# Reading a nanobody interface against a 2Fe-2S protein

The target, a 2Fe-2S iron-sulfur cluster-binding protein from Hyphomicrobiales: MSISSVSSRRRRSIDPDTKPFTLSLARSGAEIQVRAGQTMLAALQEGGIDIATSCCGGICGACKVGWIEGKPVHRDRILSPYERERYLMVCVAGSDAERLVLDL

The starting binder, a nanobody (VHH): QVQLQESGGGLVQAGGSLRLSCAASGSINFDYRWGWYRQAPGKQRELVAVIRYRFTRYADSVKGRFTISRDNAKNTVYLQMDSLRPEDTAVYYCNADRPMSDDDDYWGQGTQVTVSS

The predicted pose of the binder on its target:
Amino acid sequence: MSISSVSSRRRRSIDPDTKPFTLSLARSGAEIQVRAGQTMLAALQEGGIDIATSCCGGICGACKVGWIEGKPVHRDRILSPYERERYLMVCVAGSDAERLVLDL
Amino acid sequence: QVQLQESGGGLVQAGGSLRLSCAASGSINFDYRWGWYRQAPGKQRELVAVIRYRFTRYADSVKGRFTISRDNAKNTVYLQMDSLRPEDTAVYYCNADRPMSDDDDYWGQGTQVTVSS
Repeated sequence: MSISSVSSRRRRSIDPDTKPFTLSLARSGAEIQVRAGQTMLAALQEGGIDIATSCCGGICGACKVGWIEGKPVHRDRILSPYERERYLMVCVAGSDAERLVLDL
Repeated sequence: QVQLQESGGGLVQAGGSLRLSCAASGSINFDYRWGWYRQAPGKQRELVAVIRYRFTRYADSVKGRFTISRDNAKNTVYLQMDSLRPEDTAVYYCNADRPMSDDDDYWGQGTQVTVSS
């Protein structure tokens, strides 16, 4: 069980490289703002989106989500380059674009 | 039995156009993410285009020349390929998946596209 990534979701200035961006959820039509220093997972949970979370560290694959549009920044250690064209791990991934469309 | 069937491949001169079709049978429907991928000899398979609801994404190499579209009534996805180049030569594969489900990842057998200079 991985617990270490939980603290980064509390908007501390732990990750100054993370800029705010919008998640557009393709299936539900919802839009969720991800704040600077906030993980996608934390933003999704605040928005009421139930994401399976087993390890929270990008290792077990439980937070794997499909994406359609955007420029995700992958920070996991389990997806192949080919898989990253189709998926990202919301517990650790970020975005280089102002909008990222997830298949949720 | 679930199946994806590609068609529309062939030989075309550079600068020409082709339209690929991918028809689905079985349980595959509009509530899947559909995509086109290609694999040239000696290269890895790469994304060409993907469509999910109103959203699309294209590889940079085809943006502006290729258009993915979907006809839900025919349970069919298309790839309109314009301004074709020799480097577009590849086997093109249709894919349909549900990214939240590992068991719902379906592939066609591929159709050859050859662009002569």

The site on the target includes loop residues Ala26, Arg27, Trp67, Ile68, Glu69 and Asp103, strand residues Lys64, Val65, Gly66, Tyr87 and Val101, and helical residues Tyr82, Glu85 and Arg86. Numbering is sequential along each chain and follows no antibody scheme.

None of these binders has been made or assayed; all structures and binding effects are computed. Each mutant is built on, and compared with, the current lead, which begins as the starting nanobody.

## 1. p.Asp97Ser

Is this substitution predicted to improve binding, or is it a liability? It improves predicted binding, and the mutant becomes the current lead.

In CDR3, Asp97 forms a salt bridge with target Arg86 and a hydrogen bond to target Tyr87, whereas serine only grazes the arginine. Meanwhile, binder Met100 gains contact with target Lys64 and Tyr87. The smaller side chain may let the loop settle differently, offsetting the lost charge pair.

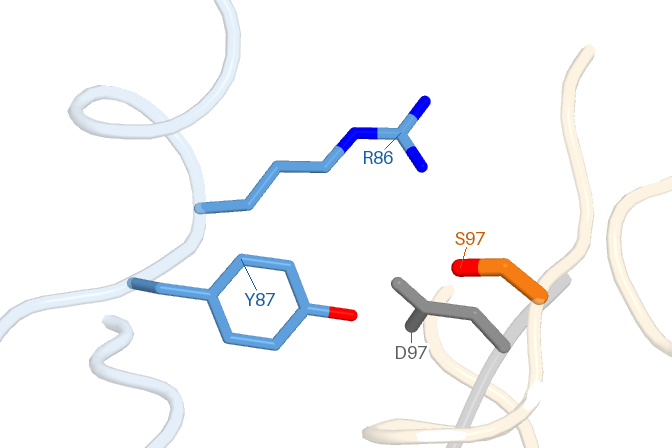
p.Asp97Ser beside target Arg86 and Tyr87, with the old side chain gray, the new one orange and target residues blue. The close-ups each come from a single predicted structure, whose polar contacts are dashed; some don't hold up in repeat predictions, and the text doesn't count them.

## 2. p.Arg52Leu + p.Met100Val

By the best estimate, does this pair strengthen, weaken or preserve binding? It strengthens it, by this estimate, and both substitutions are kept.

Arg52 in CDR2 pairs with target Asp103 but lies near the like-charged target Arg27. Leucine gives up that salt bridge and nestles against the target's Ala26, Arg27, Ile68 and Asp103. In CDR3, Val100 loses methionine's contacts. Less repulsion and broader packing at 52 are plausible causes, but neither substitution is tried alone.

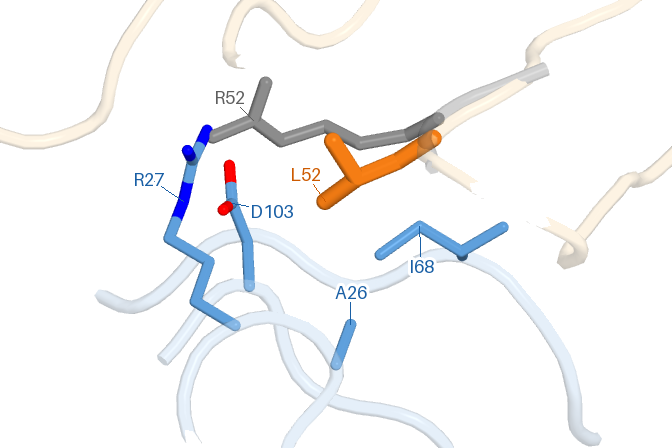
p.Arg52Leu among target Ala26, Arg27, Ile68 and Asp103.

## 3. p.Phe55Leu + p.Arg57Lys

Do these substitutions hurt predicted binding? Yes, badly, and the current lead stands.

In CDR2, Phe55 covers the target's Ala26, Ile68, Glu69 and Val101, while Arg57 hydrogen-bonds to the target backbone at Trp67, Ile68 and Glu85. The mutant cannot be placed reliably on the target. Leucine lacks a flat ring and lysine lacks arginine's spread of hydrogen-bond donors, so either could be responsible.

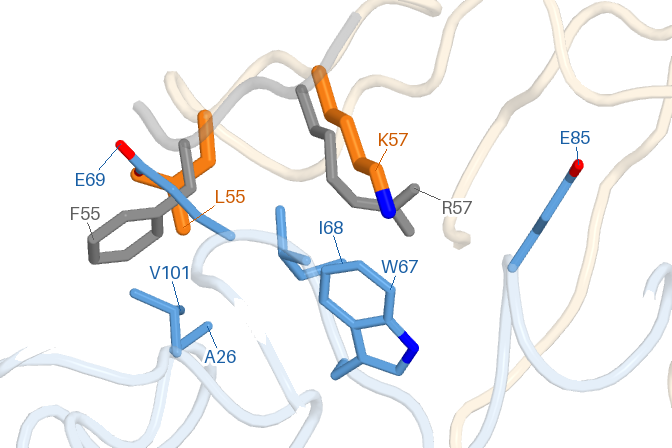
p.Phe55Leu + p.Arg57Lys with target Ala26, Trp67, Ile68, Glu69, Glu85 and Val101.

## 4. p.Arg33Val

Is this mutant expected to bind worse than the current lead? Yes, far worse, so it is dropped.

Arg33 in CDR1 makes a salt bridge with target Asp103 and a hydrogen bond to the backbone of target Arg86. Valine retains only the packing against target Ile68. Those polar links apparently outweigh the cost of holding a positive charge near that target arginine.

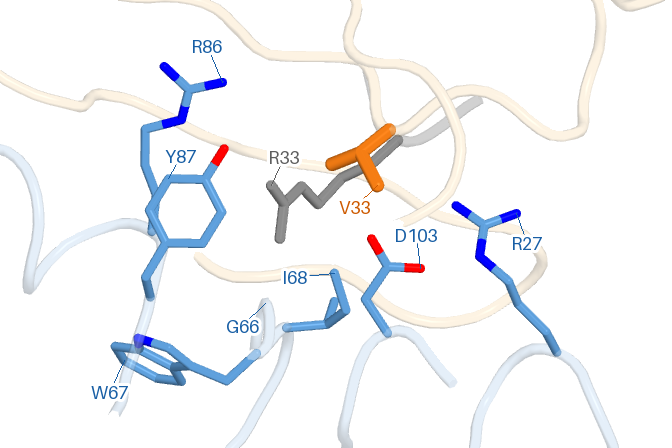
p.Arg33Val amid target residues including Ile68, Arg86 and Asp103.

## 5. p.Arg33Gln

Where does this mutant land in predicted binding relative to the current lead? Below it, and it is set aside.

Glutamine hydrogen-bonds to target Asp103, which may explain why it costs less than valine. Being neutral, however, it cannot reproduce the salt bridge, and arginine's other contacts disappear.

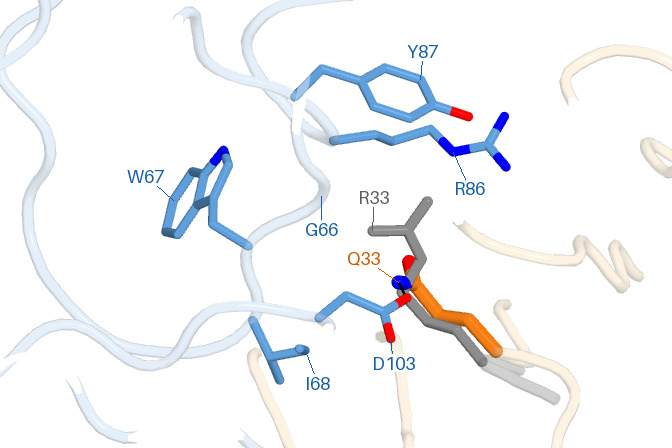
p.Arg33Gln near target Ile68, Arg86 and Asp103.

## 6. p.Leu52Gln + p.Ser97Gln

Is modelled binding worse or better with these substitutions? Much worse, and neither is kept.

Gln52 gains a hydrogen bond to target Asp103 but loses leucine's packing on target Ala26 and Arg27. Gln97 hydrogen-bonds to target Arg86, which serine only brushes. Elsewhere, binder Asp31 and Leu47 lose backbone hydrogen bonds to the target. The new polar contacts seem not to repay these losses, though the blame cannot be divided.

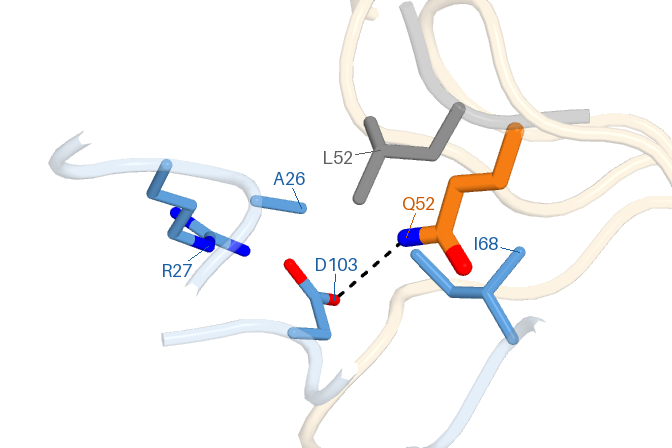
p.Leu52Gln with target Ala26, Arg27, Ile68 and Asp103.

## 7. p.Thr56Ser + p.Arg98Tyr

Is this pair a predicted improvement or a liability? An improvement, and both substitutions enter the current lead.

Ser56 in CDR2 preserves threonine's backbone hydrogen bond to target Glu69. In CDR3, Arg98 sits near the positive charge of target Arg27, whereas tyrosine rests against that residue. Trading repulsion for aromatic packing is the likelier explanation, although the pair does not isolate it.

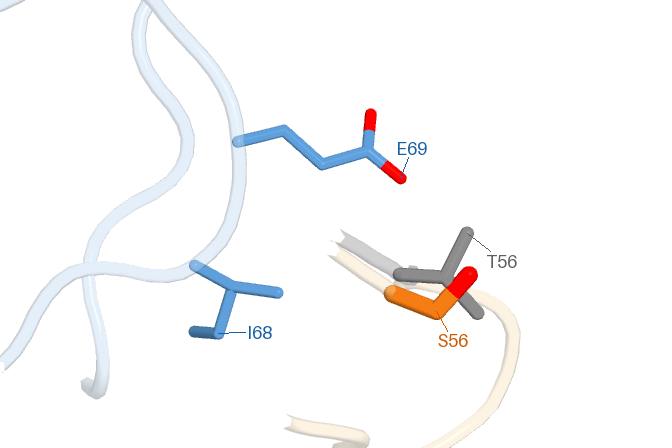
p.Thr56Ser beside target Ile68 and Glu69.

## 8. p.Phe55Tyr

Would this substitution be estimated to strengthen, weaken or preserve binding? It roughly preserves it, by this estimate, and Phe55 stays.

Tyrosine covers the same target patch of Ala26, Ile68, Glu69 and Val101. The ring appears to do the work, with the hydroxyl adding little.

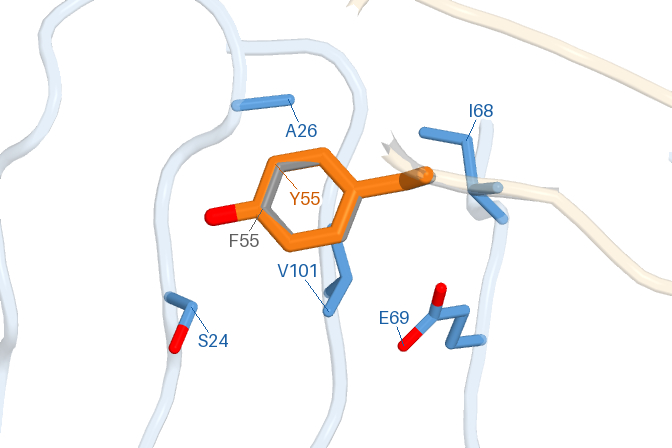
p.Phe55Tyr over target Ser24, Ala26, Ile68, Glu69 and Val101.

## 9. p.Tyr53Trp

Does this substitution hurt the nanobody's modelled binding? Yes, it does, and Tyr53 is retained.

The CDR2 tyrosine lies against target Ala26 and Arg27, while tryptophan only skims the alanine. The larger ring system probably fits this loop poorly.

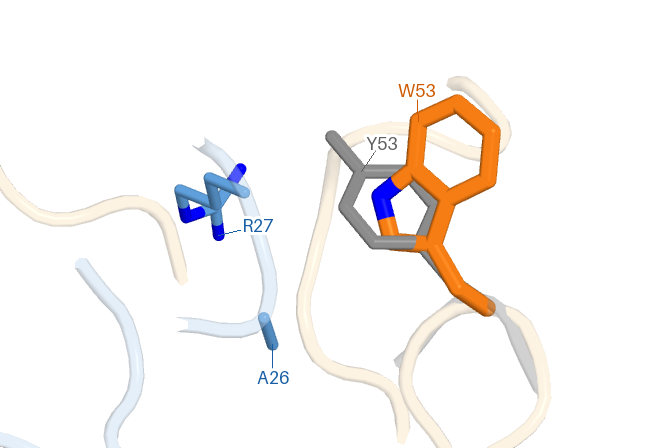
p.Tyr53Trp next to target Ala26 and Arg27.

## 10. p.Arg57Ala + p.Tyr98Trp

Is this mutant predicted to be worse at binding than the current lead? Yes, by a wide margin, so it is discarded.

Ala57 touches target Glu69 but cannot supply arginine's hydrogen bonds to the target backbone. Trp98 loses tyrosine's contact with target Arg27, and binder Arg33 loses its salt bridge. Both substituted positions give up contacts, so either may contribute.

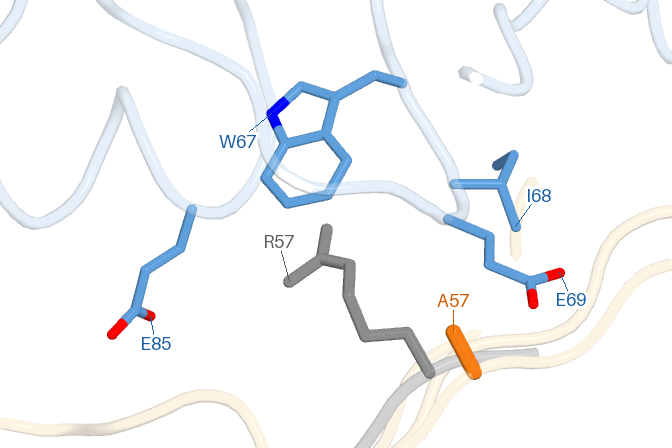
p.Arg57Ala with target Trp67, Ile68, Glu69 and Glu85.

## 11. p.Asp31Glu + p.Arg33Met

Where does this mutant fall against the current lead in computed binding? Far below it, and the lead is unchanged.

In CDR1, Asp31 makes a backbone hydrogen bond to target Arg27, and Arg33 pairs with target Asp103. The mutant yields no dependable bound arrangement. Methionine's lack of charge fits the earlier losses at 33, but Glu31 may share the blame.

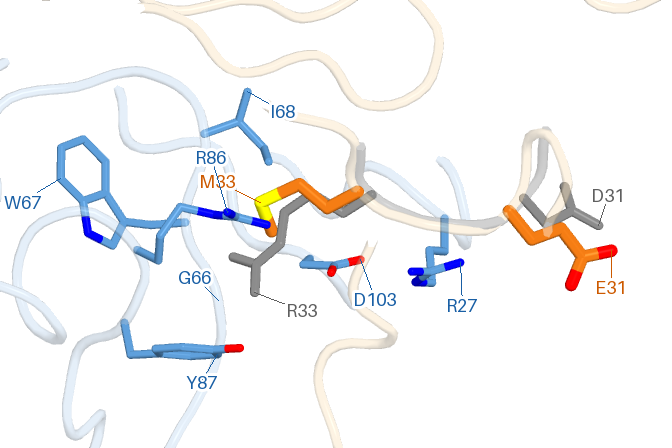
p.Asp31Glu + p.Arg33Met near target Arg27, Ile68, Arg86 and Asp103.

## 12. p.Leu52His + p.Tyr53Asp

Is predicted binding worse or better with this pair? Far worse, and both substitutions are dropped.

Leu52 and Tyr53 together cover target Ala26 and Arg27. With smaller or more polar replacements, no trustworthy complex emerges. Lost nonpolar packing is a reasonable guess, and an aspartate near the target arginine evidently does not rescue the pair.

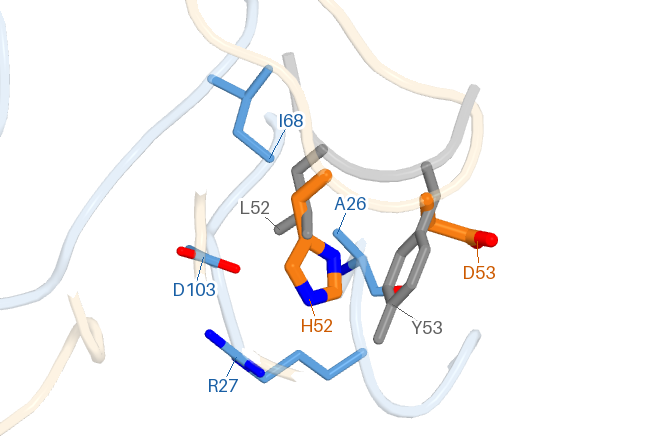
p.Leu52His + p.Tyr53Asp with target Ala26, Arg27, Ile68 and Asp103.

## 13. p.Pro99Gly

Should this substitution improve binding or prove a liability? It is predicted to improve it, and the mutant becomes the current lead.

Pro99 in CDR3 presses on target Arg27 and Asp103, while glycine makes only glancing contact. Its binder neighbour Val100, however, now reaches the target's Lys64, Val65 and Tyr87. Releasing proline's backbone constraint probably lets the loop lay valine onto that surface.

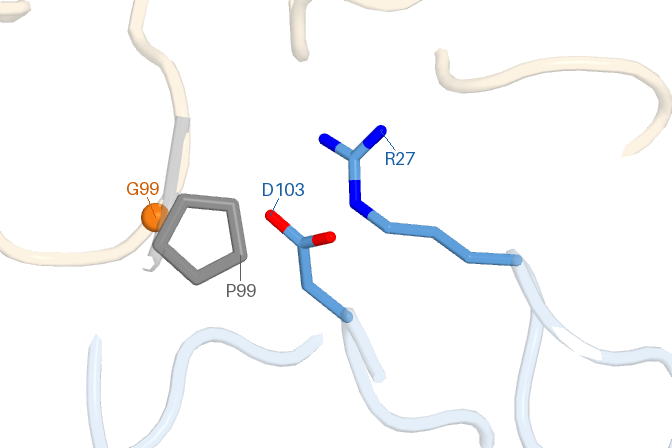
p.Pro99Gly beside target Arg27 and Asp103.

## 14. p.Trp34Arg

What is the best estimate here: stronger, weaker or preserved binding? Preserved, by this estimate, and Trp34 remains.

Neither side chain at this CDR1 position has lasting contact with the target, which may explain the indifference. This says little about folding, since tryptophan here probably supports the nanobody's core.

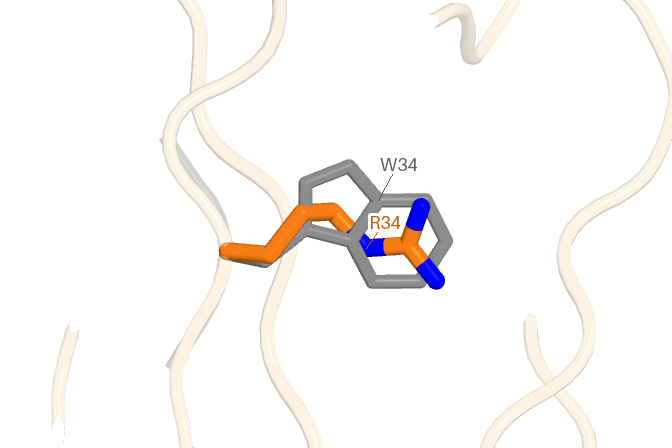
p.Trp34Arg, with no target residue near enough to be drawn.

## 15. p.Phe55His + p.Asp103Glu

Does this pair hurt predicted binding? No, it is essentially unchanged, and the current lead stays.

Histidine covers the same target residues as phenylalanine, again suggesting that a flat ring suffices at 55. The binder's own position 103, in CDR3, makes no persistent target contact with either acid.

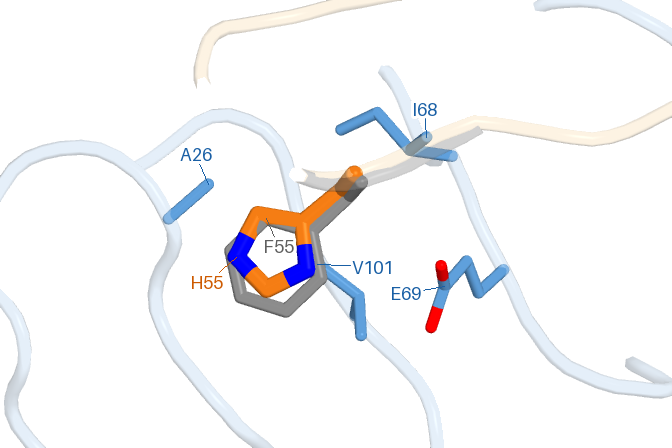
p.Phe55His against target Ala26, Ile68, Glu69 and Val101.

## 16. p.Arg33Ala

Is this mutant expected to bind less well than the current lead? Yes, so Arg33 is kept.

Alanine only grazes the target and forfeits the salt bridge to target Asp103. Binder Leu47 and Val50 gain packing on target Arg86 while binder Tyr37 loses its hold there, a rearrangement that apparently does not replace the charge pair.

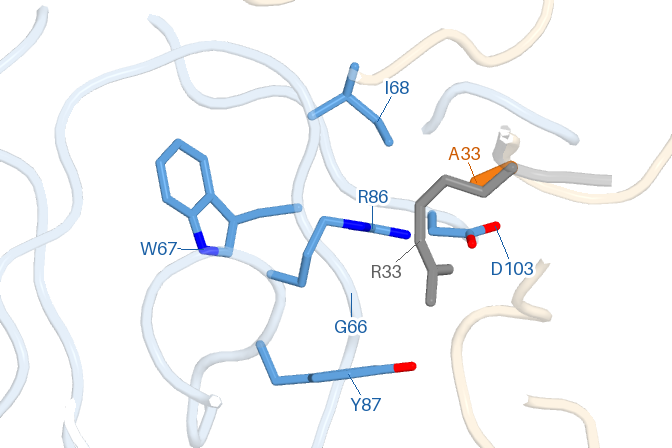
p.Arg33Ala amid target residues including Ile68, Arg86 and Asp103.

## 17. p.Ser56Ile + p.Arg57Glu

Where does this mutant land beside the current lead? Far below it in predicted binding, and it is set aside.

Ile56 loses the backbone hydrogen bond to target Glu69. Glu57 forfeits arginine's hydrogen bonds and brings a negative charge close to that same glutamate. Repulsion plausibly compounds the lost contacts, though the substitutions are not separated.

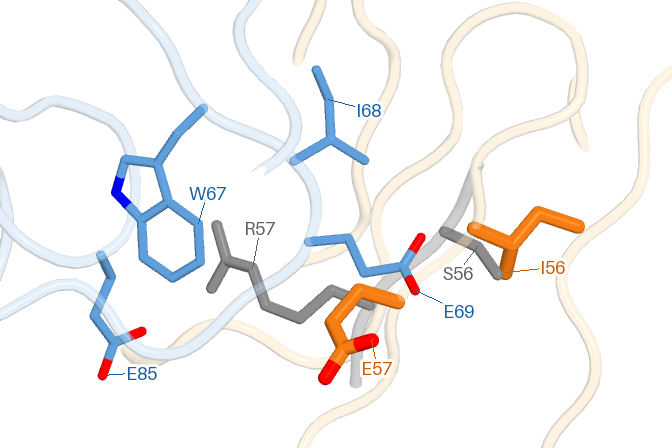
p.Ser56Ile + p.Arg57Glu with target Trp67, Ile68, Glu69 and Glu85.

## 18. p.Ser97Glu + p.Asp102Pro

Is computed binding worse or better with these substitutions? Neither; it is about the same, and the current lead stands.

Glu97 replaces serine's hydrogen bond to target Arg86 with a salt bridge and also engages target Tyr87. Binder position 102 stays clear of the target either way, while binder Leu52 loses contact with target Arg27. The contacts do not clearly explain why the added salt bridge brings no gain.

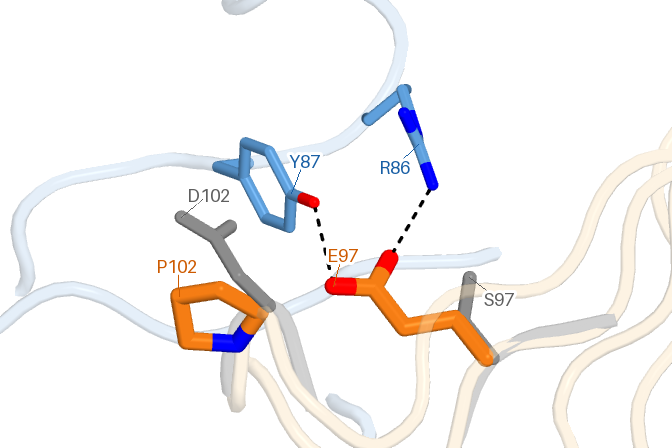
p.Ser97Glu + p.Asp102Pro near target Arg86 and Tyr87.

## What this target wants from a binder

The best design overall is mutant 13: QVQLQESGGGLVQAGGSLRLSCAASGSINFDYRWGWYRQAPGKQRELVAVILYRFSRYADSVKGRFTISRDNAKNTVYLQMDSLRPEDTAVYYCNASYGVSDDDDYWGQGTQVTVSS

It carries p.Arg52Leu + p.Thr56Ser + p.Asp97Ser + p.Arg98Tyr + p.Pro99Gly + p.Met100Val. Its predicted binding is far better than the starting nanobody's, and its interface is modelled with confidence.

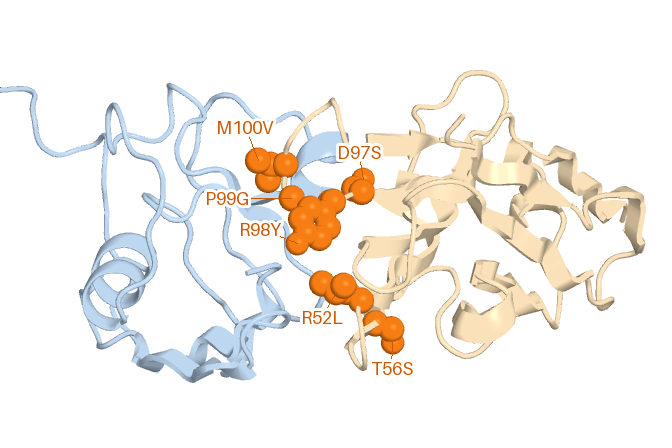
The whole final complex, with the target pale blue, the binder pale orange and side chains that differ from the start as orange spheres.

The predictions favor arginine at binder position 33, paired with target Asp103, and at 57, bonded to the target backbone. Every mutant lacking either fares worse, although 57 is only changed alongside other positions.

Around target Ala26 and Arg27, they favor uncharged packing from binder Leu52, Tyr53 and Tyr98. Binder position 55 accepts any of the rings tried. In CDR3, serine suffices at 97, and glycine at 99 appears to help Val100 reach the target. Binder Tyr37, Arg45, Leu47, Asn95, Asp105 and Trp107 hold the target's helical residues, but none is varied.

The predictions argue against tryptophan at 53 and, less certainly, against polar replacements at 52, positive charge beside target Arg27 and negative charge beside target Glu69.